# A nanobody against the loop surface of a Brochothrix DUF1462 protein

The chemical problem at this site is to satisfy charge, grease and bare backbone at once. The target, a DUF1462 domain-containing protein from Brochothrix, presents a surface made mostly of loops, with a run of acidic residues beside an exposed phenylalanine and tyrosine. A binder has to cover the hydrophobic parts without stranding the polar groups around them. Nothing here has been assayed, and every structure and effect on binding comes from a model.

Target sequence: MKKNVDFFVYGATILCPSCVNMPSSKDTEEWLRAAIGRKFPDQLFSVTYIDIYSPPEDDIHLNMAHQIIEEDLFYPVVVVDNEILTEGQPRLKKVYRYMEDNGYTPVSRKKENVI

Starting nanobody: EVQLQASGGGFVQPGGSLRLSCAASGATFSTGSMGWFRQAPGKEREFVSAISLRRADRHYYADSVKGRFTISRDNSKNTVYLQMNSLRAEDTATYYCAWLPGGGIGGDVQYWGQGTQVTVSS

Computed backbone of the complex, before any changes:
């Protein structure tokens, strides 16, 4: 039975006074949602941003936010099924593989095809 | 008042090694992370590696350098190091040391060091 996949992107919502040329954790959540939607059209999923300093009050998100802070994990941290999928730079191939393993069908091709 | 002094760049042949150092002065950094970014001509500055200042076993590497680069720190000297092995032409860049107040690899950089040039060419 296919299960709706729910990704959570944990990070910090802190203004960047000396900005670097890299997306924030919130920007990462937005582009990840768009990338998945393009790859797996018309298939339900979610990507939700969690601020580690103001997490939702449910125990799962509280515990993950606390872990990220206490262990100095490098955000953005992408979590699915209560397990860390990536820490730091998201790896789209890993995300897409997770979706395919959960019954999602990619739009481009289902098999490798070299032109 | 706070300064990050990067050093150790140079010219090296492909397959060679270099060790970068970043010494912090003007303040003692006990939280957040220190790390390395690099910028090749015509490209945007990109993350290379970072290490937690509170937890020395906590470090992170960009995929492009994982297995070839090792970040480390010496708390007594307020210094972080980047050991770069198996260098490739695509590692050629100006390398910048940075202090990050949190664990964000693309978040706020509070202090930048001056760059040190690494050139990998035969």
């Amino acid at each position: 039975m296919k299960k709706n996949v729910d990704f959570f992107v944990y990070g910090a919502t802190i203004l960047c006074p000396s900005c670097v040329n890299m997306p924030s954790s919130k920007d990462t959540e937005e582009w990840l949602r768009a990338a998945i939607g393009r790859k797996f059209p018309d298939q339900l999923f979610s990507v939700t941003y969690i601020d580690i300093y103001s997490p939702p009050e449910d125990d799962i998100h509280l515990n993950m936010a606390h872990q990220i802070i206490e262990e100095d994990l490098f955000y953005p941290v992408v979590v699915v099924d209560n397990e860390i999928l990536t820490e730091g730079q998201p790896r789209l191939k890993k995300v897409y593989r997770y979706m395919e393993d959960n019954g999602y069908t990619p739009v481009s091709r289902k098999k490798e095809n070299v032109i | 008042e706070v300064q990050l002094q990067a050093s150790g760049g140079g010219f090296v042949q492909p397959g060679g090694s270099l060790r970068l150092s970043c010494a912090a002065s003007g303040a003692t950094f006990s939280t957040g992370s220190m790390g390395w970014f690099r910028q090749a001509p015509g490209k945007e500055r990109e993350f290379v590696s970072a290490i937690s200042l509170r937890r020395a076993d906590r470090h992170y590497y960009a995929d492009s350098v994982k297995g070839r680069f090792t970040i480390s720190r010496d708390n007594s000297k307020n210094t972080v190091y980047l050991q770069m092995n198996s260098l490739r032409a695509e590692d050629t860049a100006t390398y910048y040391c940075a202090w990050l107040p949190g664990g964000g690899i693309g978040g706020d950089v509070q202090y930048w060091g001056q760059g040190t040039q690494v050139t990998v060419s035969s």

Numbering is sequential along each chain, with no antibody scheme. At the start, the binder's CDR2 faces the acidic residues: Ser52 and Arg54 engage target Asp72, and Arg58 pairs with target Glu87. Binder Ser33, Ala50, Tyr60 and Ile105 gather around target Phe74, while Gly103 and Ile105 in CDR3 hydrogen-bond to target Tyr75, backbone to backbone. Each design is compared with the parent sequence, meaning the best one so far.

## CDR3 along Phe74 and Tyr75

G106N is predicted to be neutral for binding. The CDR3 glycine only grazes target Met22, Pro23 and Ser24, whereas the asparagine hydrogen-bonds to target Thr28 and rests against Pro76. Binder Ser33 meanwhile loses its contact with target Phe74. A new hydrogen bond may do little more than repay the cost of taking an amide out of water. The parent sequence stays.

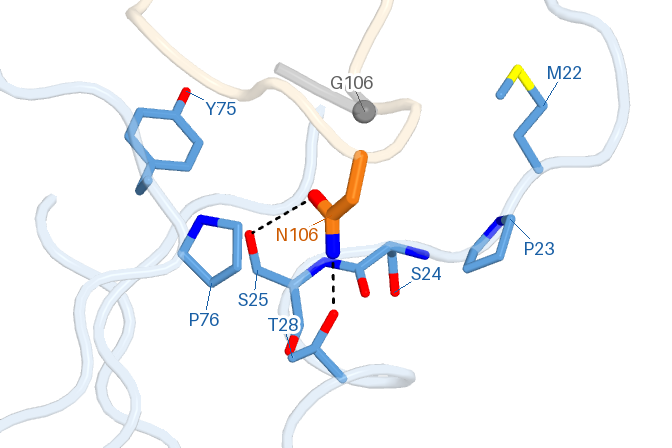
G106N near target Thr28 and Pro76, with the old side chain gray, the new one orange and target residues blue, as in all the close-ups. These views use one predicted model apiece and draw its polar contacts as dashes; the text follows the consensus of the predictions, so the two can differ.

The G103F variant gains affinity in the model. Position 103 keeps its backbone hydrogen bond to target Tyr75 and now lays a ring against Asp72, Leu73 and Phe74. Binder Phe47 also reaches target Phe74, although Ser33 leaves it and Ile105 leaves target Gly88. The likely benefit is extra buried surface with the backbone pairing intact. This design becomes the parent sequence.

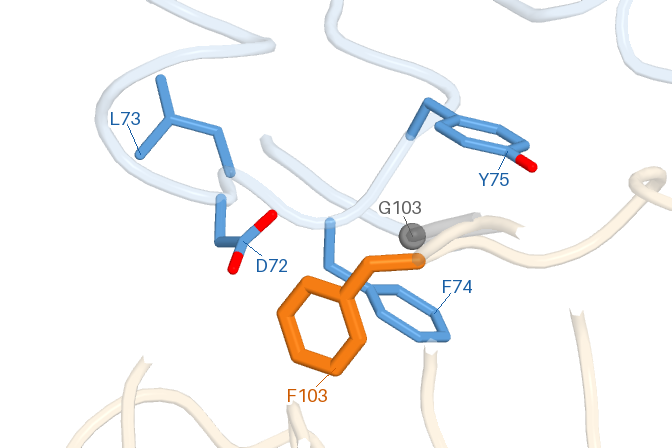
G103F beside target Asp72, Leu73, Phe74 and Tyr75.

P101R with I105L leaves the nanobody a stronger predicted binder. Leu105 retains the isoleucine's contacts with target Phe74, Gln89 and the Tyr75 backbone, and adds Pro76 and Gly88. Arg101 just brushes target Ile14 and Cys16, where the proline had no lasting contact. Binder Val109 and Trp112 pick up target Cys19 and Ser18, while Ala50, Arg55 and Tyr60 give up some contacts. Leucine may fit this hydrophobic patch better, or removing proline may free the loop, but the effects cannot be separated. Both swaps are carried forward.

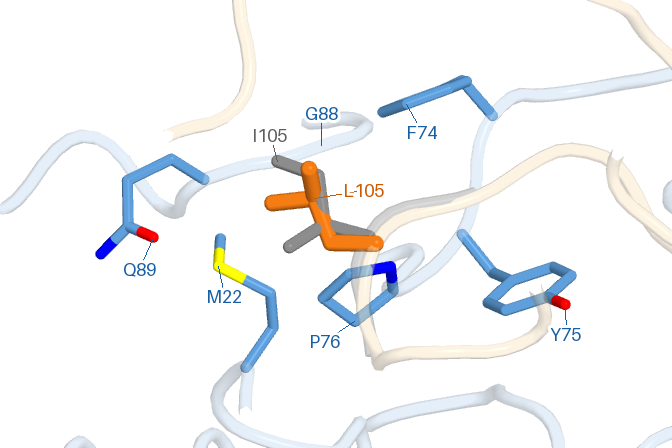
I105L among target Phe74, Pro76, Gly88 and Gln89.

Against the parent sequence, R54K with F103G likely loses on binding, and by a wide margin. The model cannot place the variant reliably, so we know only what is put at risk. In the parent, CDR2's Arg54 forms a salt bridge with target Asp72 and hydrogen-bonds to the backbone of Ile69 and Glu70. Lysine keeps the charge but lacks the forked guanidinium suited to bridging such groups, and glycine removes the ring just added at 103. Either could be responsible, and neither is kept.

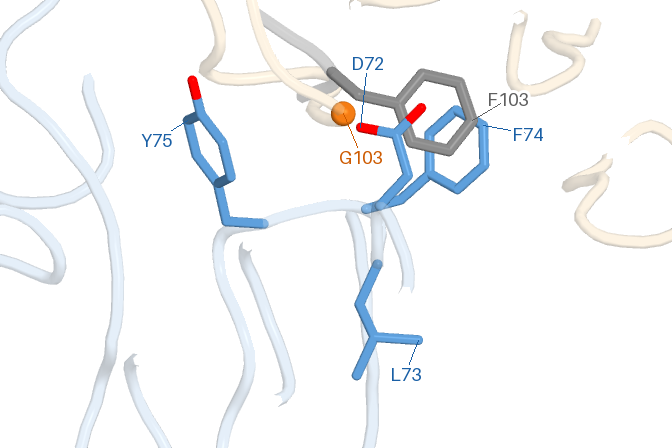
F103G beside target Asp72, Leu73, Phe74 and Tyr75.

## The edge of CDR2 and the length of CDR3

Together, R55T, G102S and G107N are neutral for predicted binding. Arg55 in CDR2 lies against target Glu71, while the shorter threonine hydrogen-bonds to Asp72. In CDR3, Ser102 turns a glancing contact with target Tyr75 into a hydrogen bond, and Asn107 remains as peripheral as the glycine. Binder Ala50 regains target Phe74, but Trp112 loses its bond to target Ser18. Again, added polar contacts bring no net benefit, and the parent sequence stands.

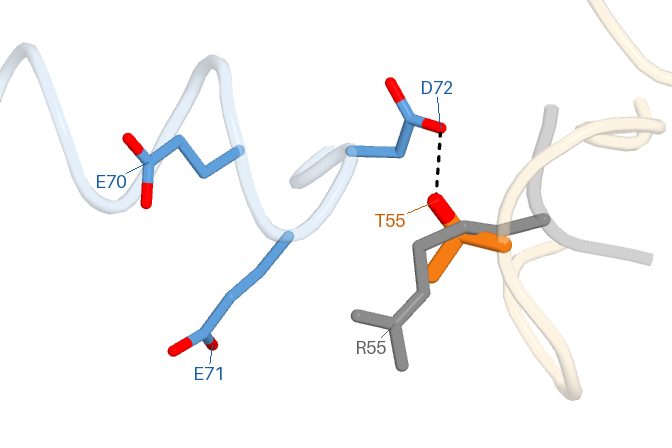
R55T next to target Glu70, Glu71 and Asp72.

The D108E variant is expected to keep its affinity. In this parent, CDR3's Asp108 merely skims target Ile14, Cys16, Cys19 and Tyr75, and glutamate likewise skims Ile14 and Cys16. With no specific partner for the carboxylate, an extra methylene presumably matters little. The aspartate stays.

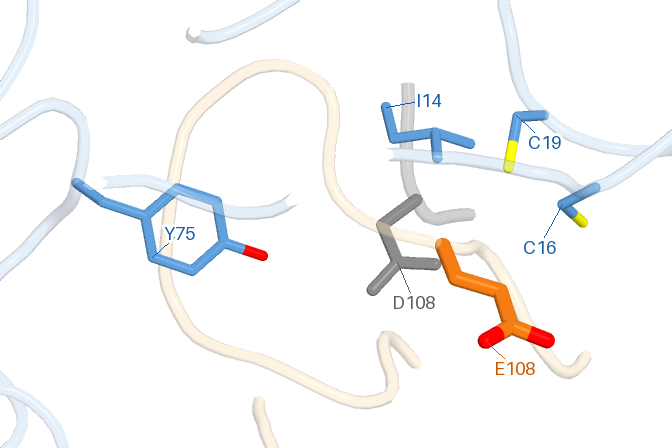
D108E near target Ile14, Cys16, Cys19 and Tyr75.

G104L leaves the nanobody a much weaker binder in the model, with no credible docked structure. Gly104 has only slight contact with target Phe74 and Tyr75, but it sits between the binder residues that pair with the Tyr75 backbone. In this arrangement of the loop, a side chain may have no room, or the backbone may need glycine's flexibility. The swap is dropped.

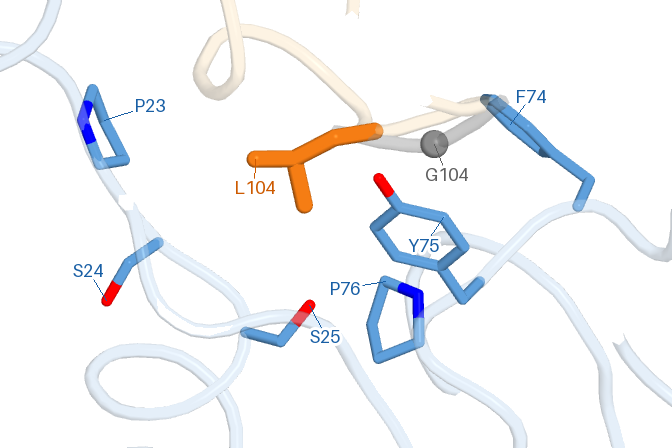
G104L near target Phe74, Tyr75 and Pro76.

The combination of F103G, G104L and G106V likely wins on binding against the parent sequence. CDR3 shifts register along the target. Leu104 takes over the former job of Leu105, lying against target Phe74 and Gly88 and pairing with the Tyr75 backbone, to which Gly102 now also bonds. Gly103 keeps only a faint contact, Leu105 moves to target Ser24 and Pro76, and Val106 covers Met22, which the glycine only grazed.

The rest of the loop settles too. Arg101 lies against target Ile14 and Tyr53, Gly107 bonds to the backbone of target Pro23, and Asp108 hydrogen-bonds to target Ser25. Around target Phe74, binder Ala50 returns and Phe47 departs. Since G104L alone is predicted to be so damaging, its companions presumably let the loop adopt a shape that can use it. All three swaps enter the parent sequence.

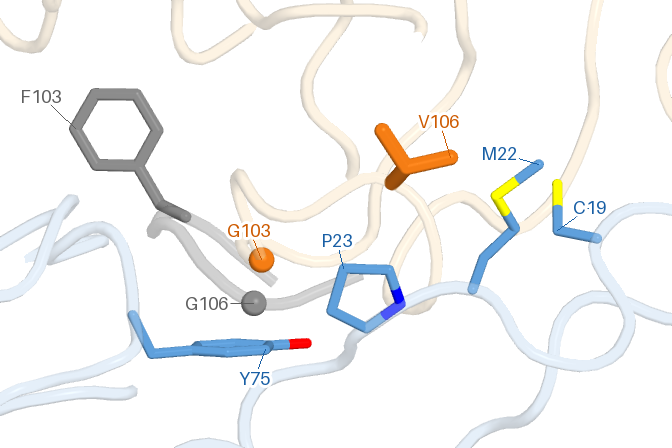
F103G and G106V near target Met22, Pro23 and Tyr75, with the earlier binder superposed on the variant's pose.

## CDR1 and CDR2 around Asp72 and Phe74

R54H with R58Y is strongly unfavorable for computed binding. These CDR2 arginines form salt bridges with target Asp72 and Glu87, respectively. His54 still hydrogen-bonds to Asp72, and Tyr58 lies against Phe74 and Glu87, but both salt bridges are gone. The nanobody shifts, gaining contacts through Gly32, Ser33 and Arg45 while Ser52 loses target Asp72 and Tyr60 loses target Phe74. Largely neutral rings seem a poor substitute for positive charge on this acidic surface, though we cannot apportion the loss. Both arginines stay.

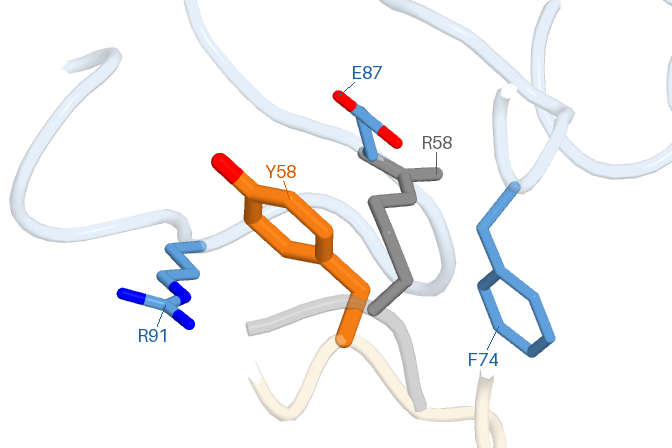
R58Y near target Phe74, Glu87 and Arg91, with the earlier binder superposed on the variant's pose.

The S33L variant loses a great deal of predicted affinity. Ser33 in CDR1 is at the fringe of target Phe74, and leucine makes full contact with the ring. Binder Gly102 gains a bond to target Tyr75, but Ala50 loses its hold on Phe74. Leucine against phenylalanine is ordinarily good chemistry, so I suspect that the extra bulk crowds a ring that is already well surrounded. The serine is retained.

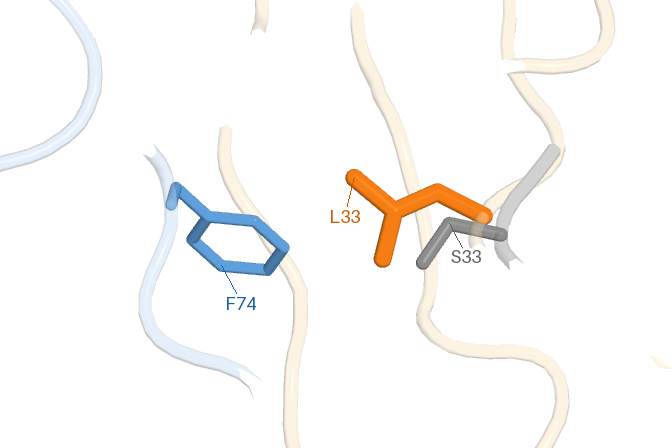
S33L beside target Phe74.

S33K with V106Q leaves the nanobody a weaker binder by prediction. Unlike the serine, Lys33 lies along target Phe74, forms a salt bridge with Asp72 and hydrogen-bonds to the backbone of Asp72 and Leu73. Gln106 touches target Met22 as the valine does. Binder Arg54, Tyr60 and Gly102 add contacts, while Ser52 fits less closely against target Asp72. The contacts alone do not explain the loss, though crowding at 33 or a polar amide against methionine might. Neither swap is kept.

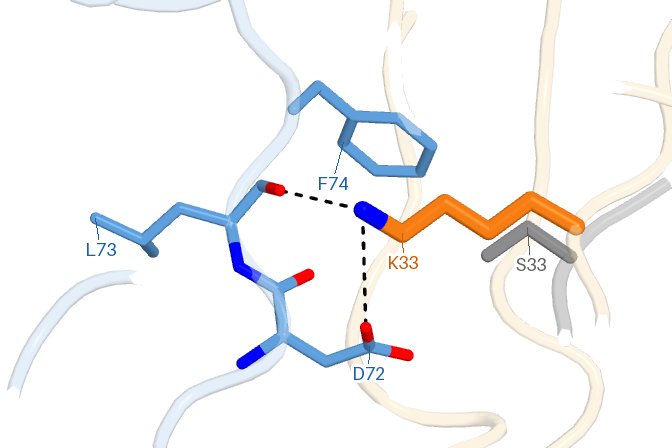
S33K beside target Asp72, Leu73 and Phe74.

## From Ser25 across Tyr75 to the acidic patch

Against the parent sequence, H59A with D108N likely loses heavily on binding, and the model finds no dependable pose. His59 in CDR2 hardly meets target Phe74. Asp108, however, now nestles against target Ser24 and Ser25, hydrogen-bonding to both the side chain and backbone of Ser25. An uncharged amide may accept those bonds less well, although the histidine could also be supporting the binder's own structure. The parent sequence is unchanged.

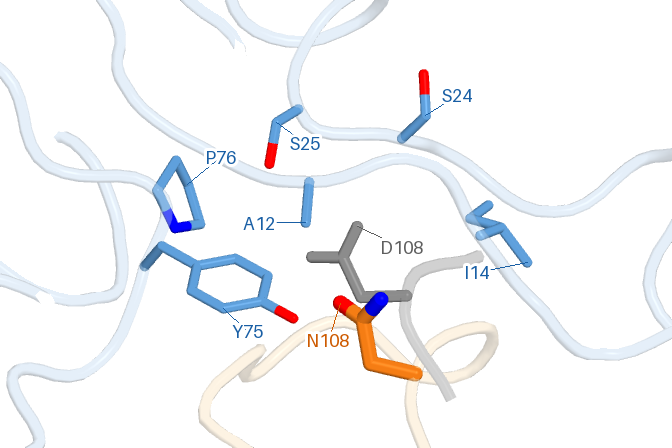
D108N near target Ser24 and Ser25.

L104S is predicted to be highly unfavorable for binding, and no convincing complex emerges. Leu104 covers target Phe74 and Gly88 while pairing with the Tyr75 backbone. Serine could in principle make the same backbone bond, so this lone swap points to the leucine side chain, which probably buries hydrophobic surface and holds the loop in its new register. The leucine stays.

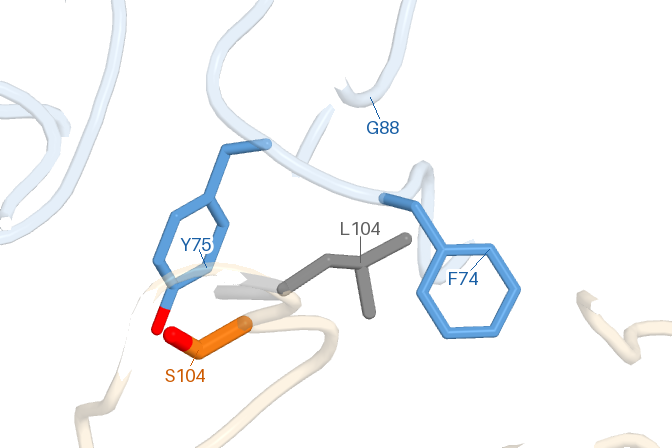
L104S near target Phe74, Tyr75 and Gly88.

The variant carrying S33Y and S52G loses much of its modelled affinity. Tyr33 reaches further than the serine, contacting target Phe74 and hydrogen-bonding to the Asp72 backbone. Gly52 gives up the CDR2 serine's hydrogen bond and close fit to that same aspartate. Binder Tyr60 gains a bond to target Gln89, but Ala50 leaves target Phe74, as it does with S33L. Crowding and the missing hydroxyl are both plausible causes, and the design is set aside.

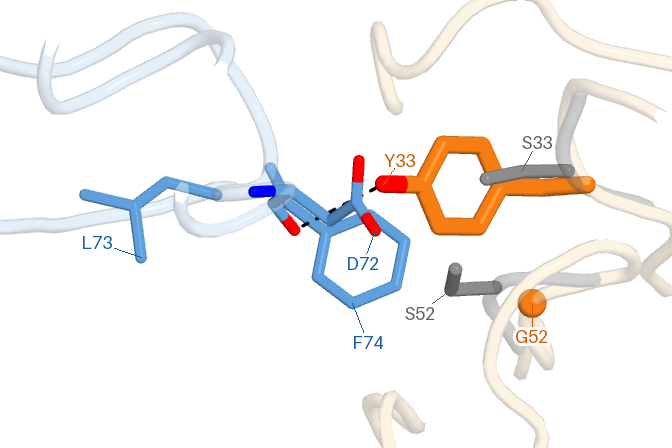
S33Y and S52G beside target Asp72, Leu73 and Phe74.

R54N with G103L is expected to leave a far weaker binder, one the model cannot dock with confidence. Asparagine has neither the charge for Arg54's salt bridge with target Asp72 nor its reach toward the Glu70 backbone. Gly103, only lightly in contact with target Tyr75, now lies between the binder residues paired with that backbone. Bulk suited position 103 in the earlier register but may not fit this one. Neither swap is adopted.

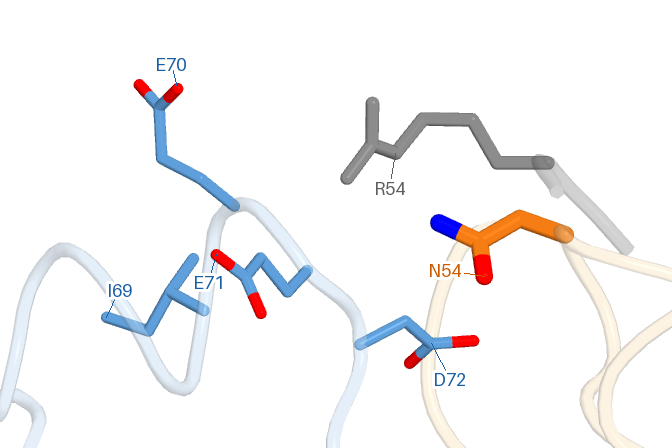
R54N near target Ile69, Glu70, Glu71 and Asp72.

The design with R55N, R101F and G102I likely loses badly on binding against the parent sequence, and its placement is unresolved. It alters Arg55's contact with target Glu71, Arg101's with target Ile14 and Tyr53, and the glycine that pairs with target Tyr75. A branched side chain at 102 might disturb that pairing, and two positive charges also disappear, but no swap can be singled out. The parent sequence stands.

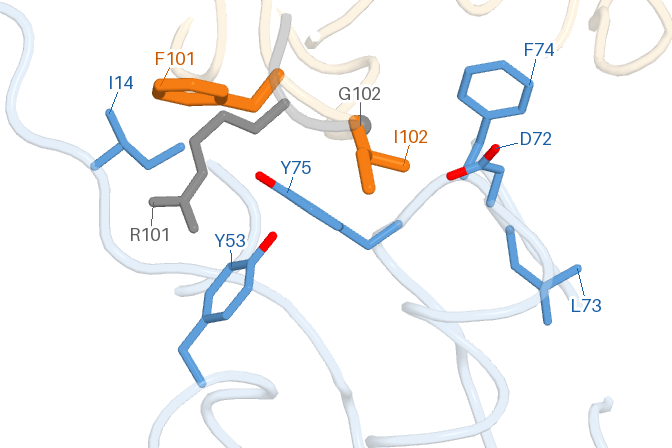
R101F and G102I near target Ile14, Tyr53, Phe74 and Tyr75.

R101Y with D108I is very unfavorable for predicted binding, again without a trustworthy pose. Tyrosine might seem a reasonable replacement for arginine against target Ile14 and Tyr53, but isoleucine cannot reproduce the aspartate's side-chain hydrogen bonding at Ser25. That is a plausible cause, although the swap at 101 may contribute. Both are discarded.

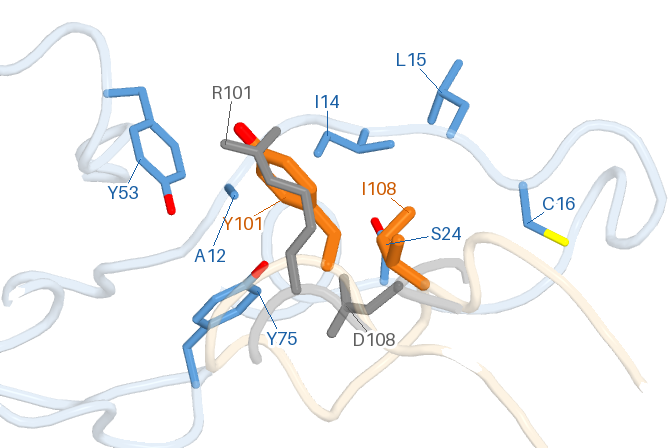
R101Y and D108I near target Ile14, Ser24 and Tyr53, with the variant superposed on the parent's pose.

The variant with R55W and D108S suffers a large loss of computed affinity and has no well-defined bound position. Tryptophan puts a bulky neutral ring where arginine meets target Glu71, and serine is shorter than the aspartate at target Ser25 and uncharged. Every replacement of Asp108 in this register has fared poorly, though always alongside another swap. The parent sequence is retained.

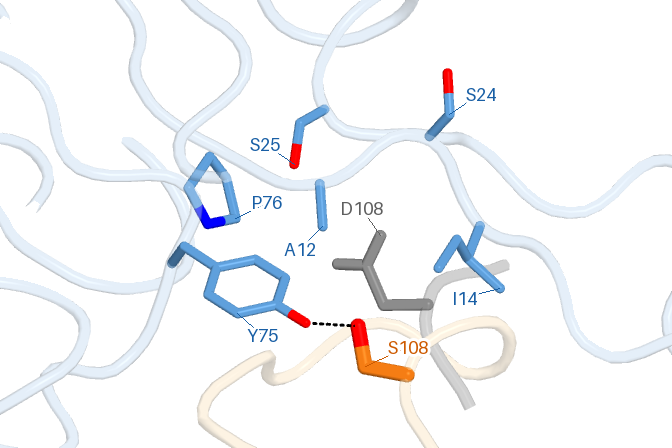
D108S near target Ser24 and Ser25.

Combining L104F, V106E and G107S leaves a much weaker predicted binder, for which the model settles on no pose. Phenylalanine may be too large for the leucine's place against target Phe74 and Gly88. Glutamate brings a charge to the valine's hydrophobic contact with Met22, and serine may restrict the glycine backbone that bonds to Pro23. Any of these could account for the result, and none is carried forward.

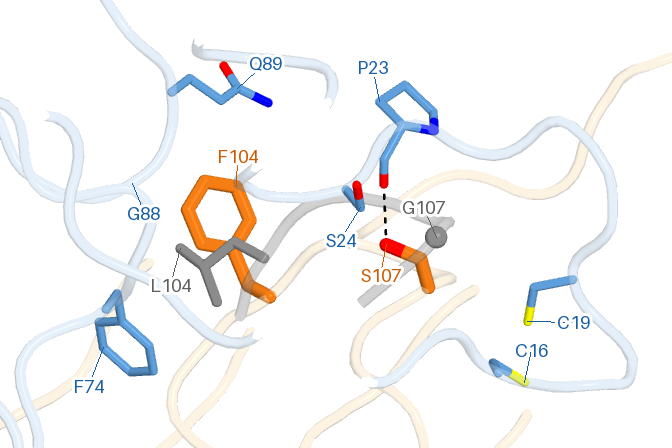
L104F and G107S near target Pro23, Ser24, Phe74 and Gly88.

## The whole interface

The best design overall is the one produced by F103G, G104L and G106V. It differs from the start by P101R, G104L, I105L and G106V, all in CDR3. It is predicted to bind far better than the starting nanobody, though its modelled interface is only moderately confident.

Final nanobody: EVQLQASGGGFVQPGGSLRLSCAASGATFSTGSMGWFRQAPGKEREFVSAISLRRADRHYYADSVKGRFTISRDNSKNTVYLQMNSLRAEDTATYYCAWLRGGLLVGDVQYWGQGTQVTVSS

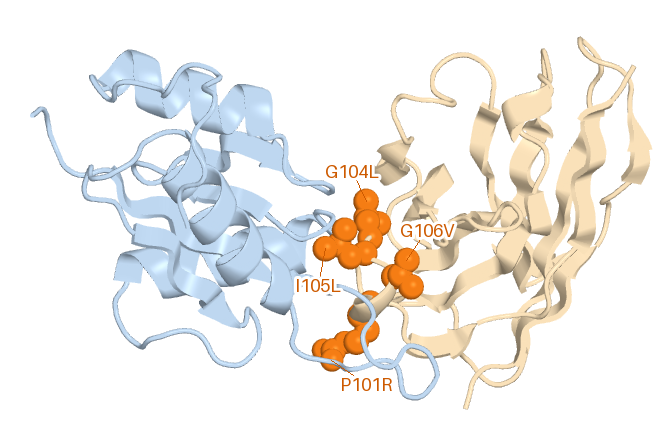
The final complex, with the target pale blue, the binder pale orange and the side chains that differ from the start as orange spheres.

The predictions favor a binder that surrounds target Phe74 and pairs with the backbone of Tyr75. In the final register, that means leucine at binder position 104, with Gly102 sharing the backbone pairing and Ala50 and Tyr60 flanking the ring. Aliphatic side chains at 105 and 106 cover target Pro76 and Met22, and Arg101 lies against target Ile14 and Tyr53. Around this center, the favored designs keep Arg54 and Ser52 on target Asp72, Arg58 on target Glu87, and Asp108 on target Ser25, although the evidence for these comes from combined swaps.

The predictions argue against enlarging binder Ser33, putting a small polar residue at 104, or removing the CDR2 salt bridges. They also suggest caution with the glycines remaining at 102, 103 and 107, and show little return from simply adding hydrogen bonds. Above all, they favor judging CDR3 as a unit, because the same leucine at 104 can be a liability or an anchor depending on its neighbors.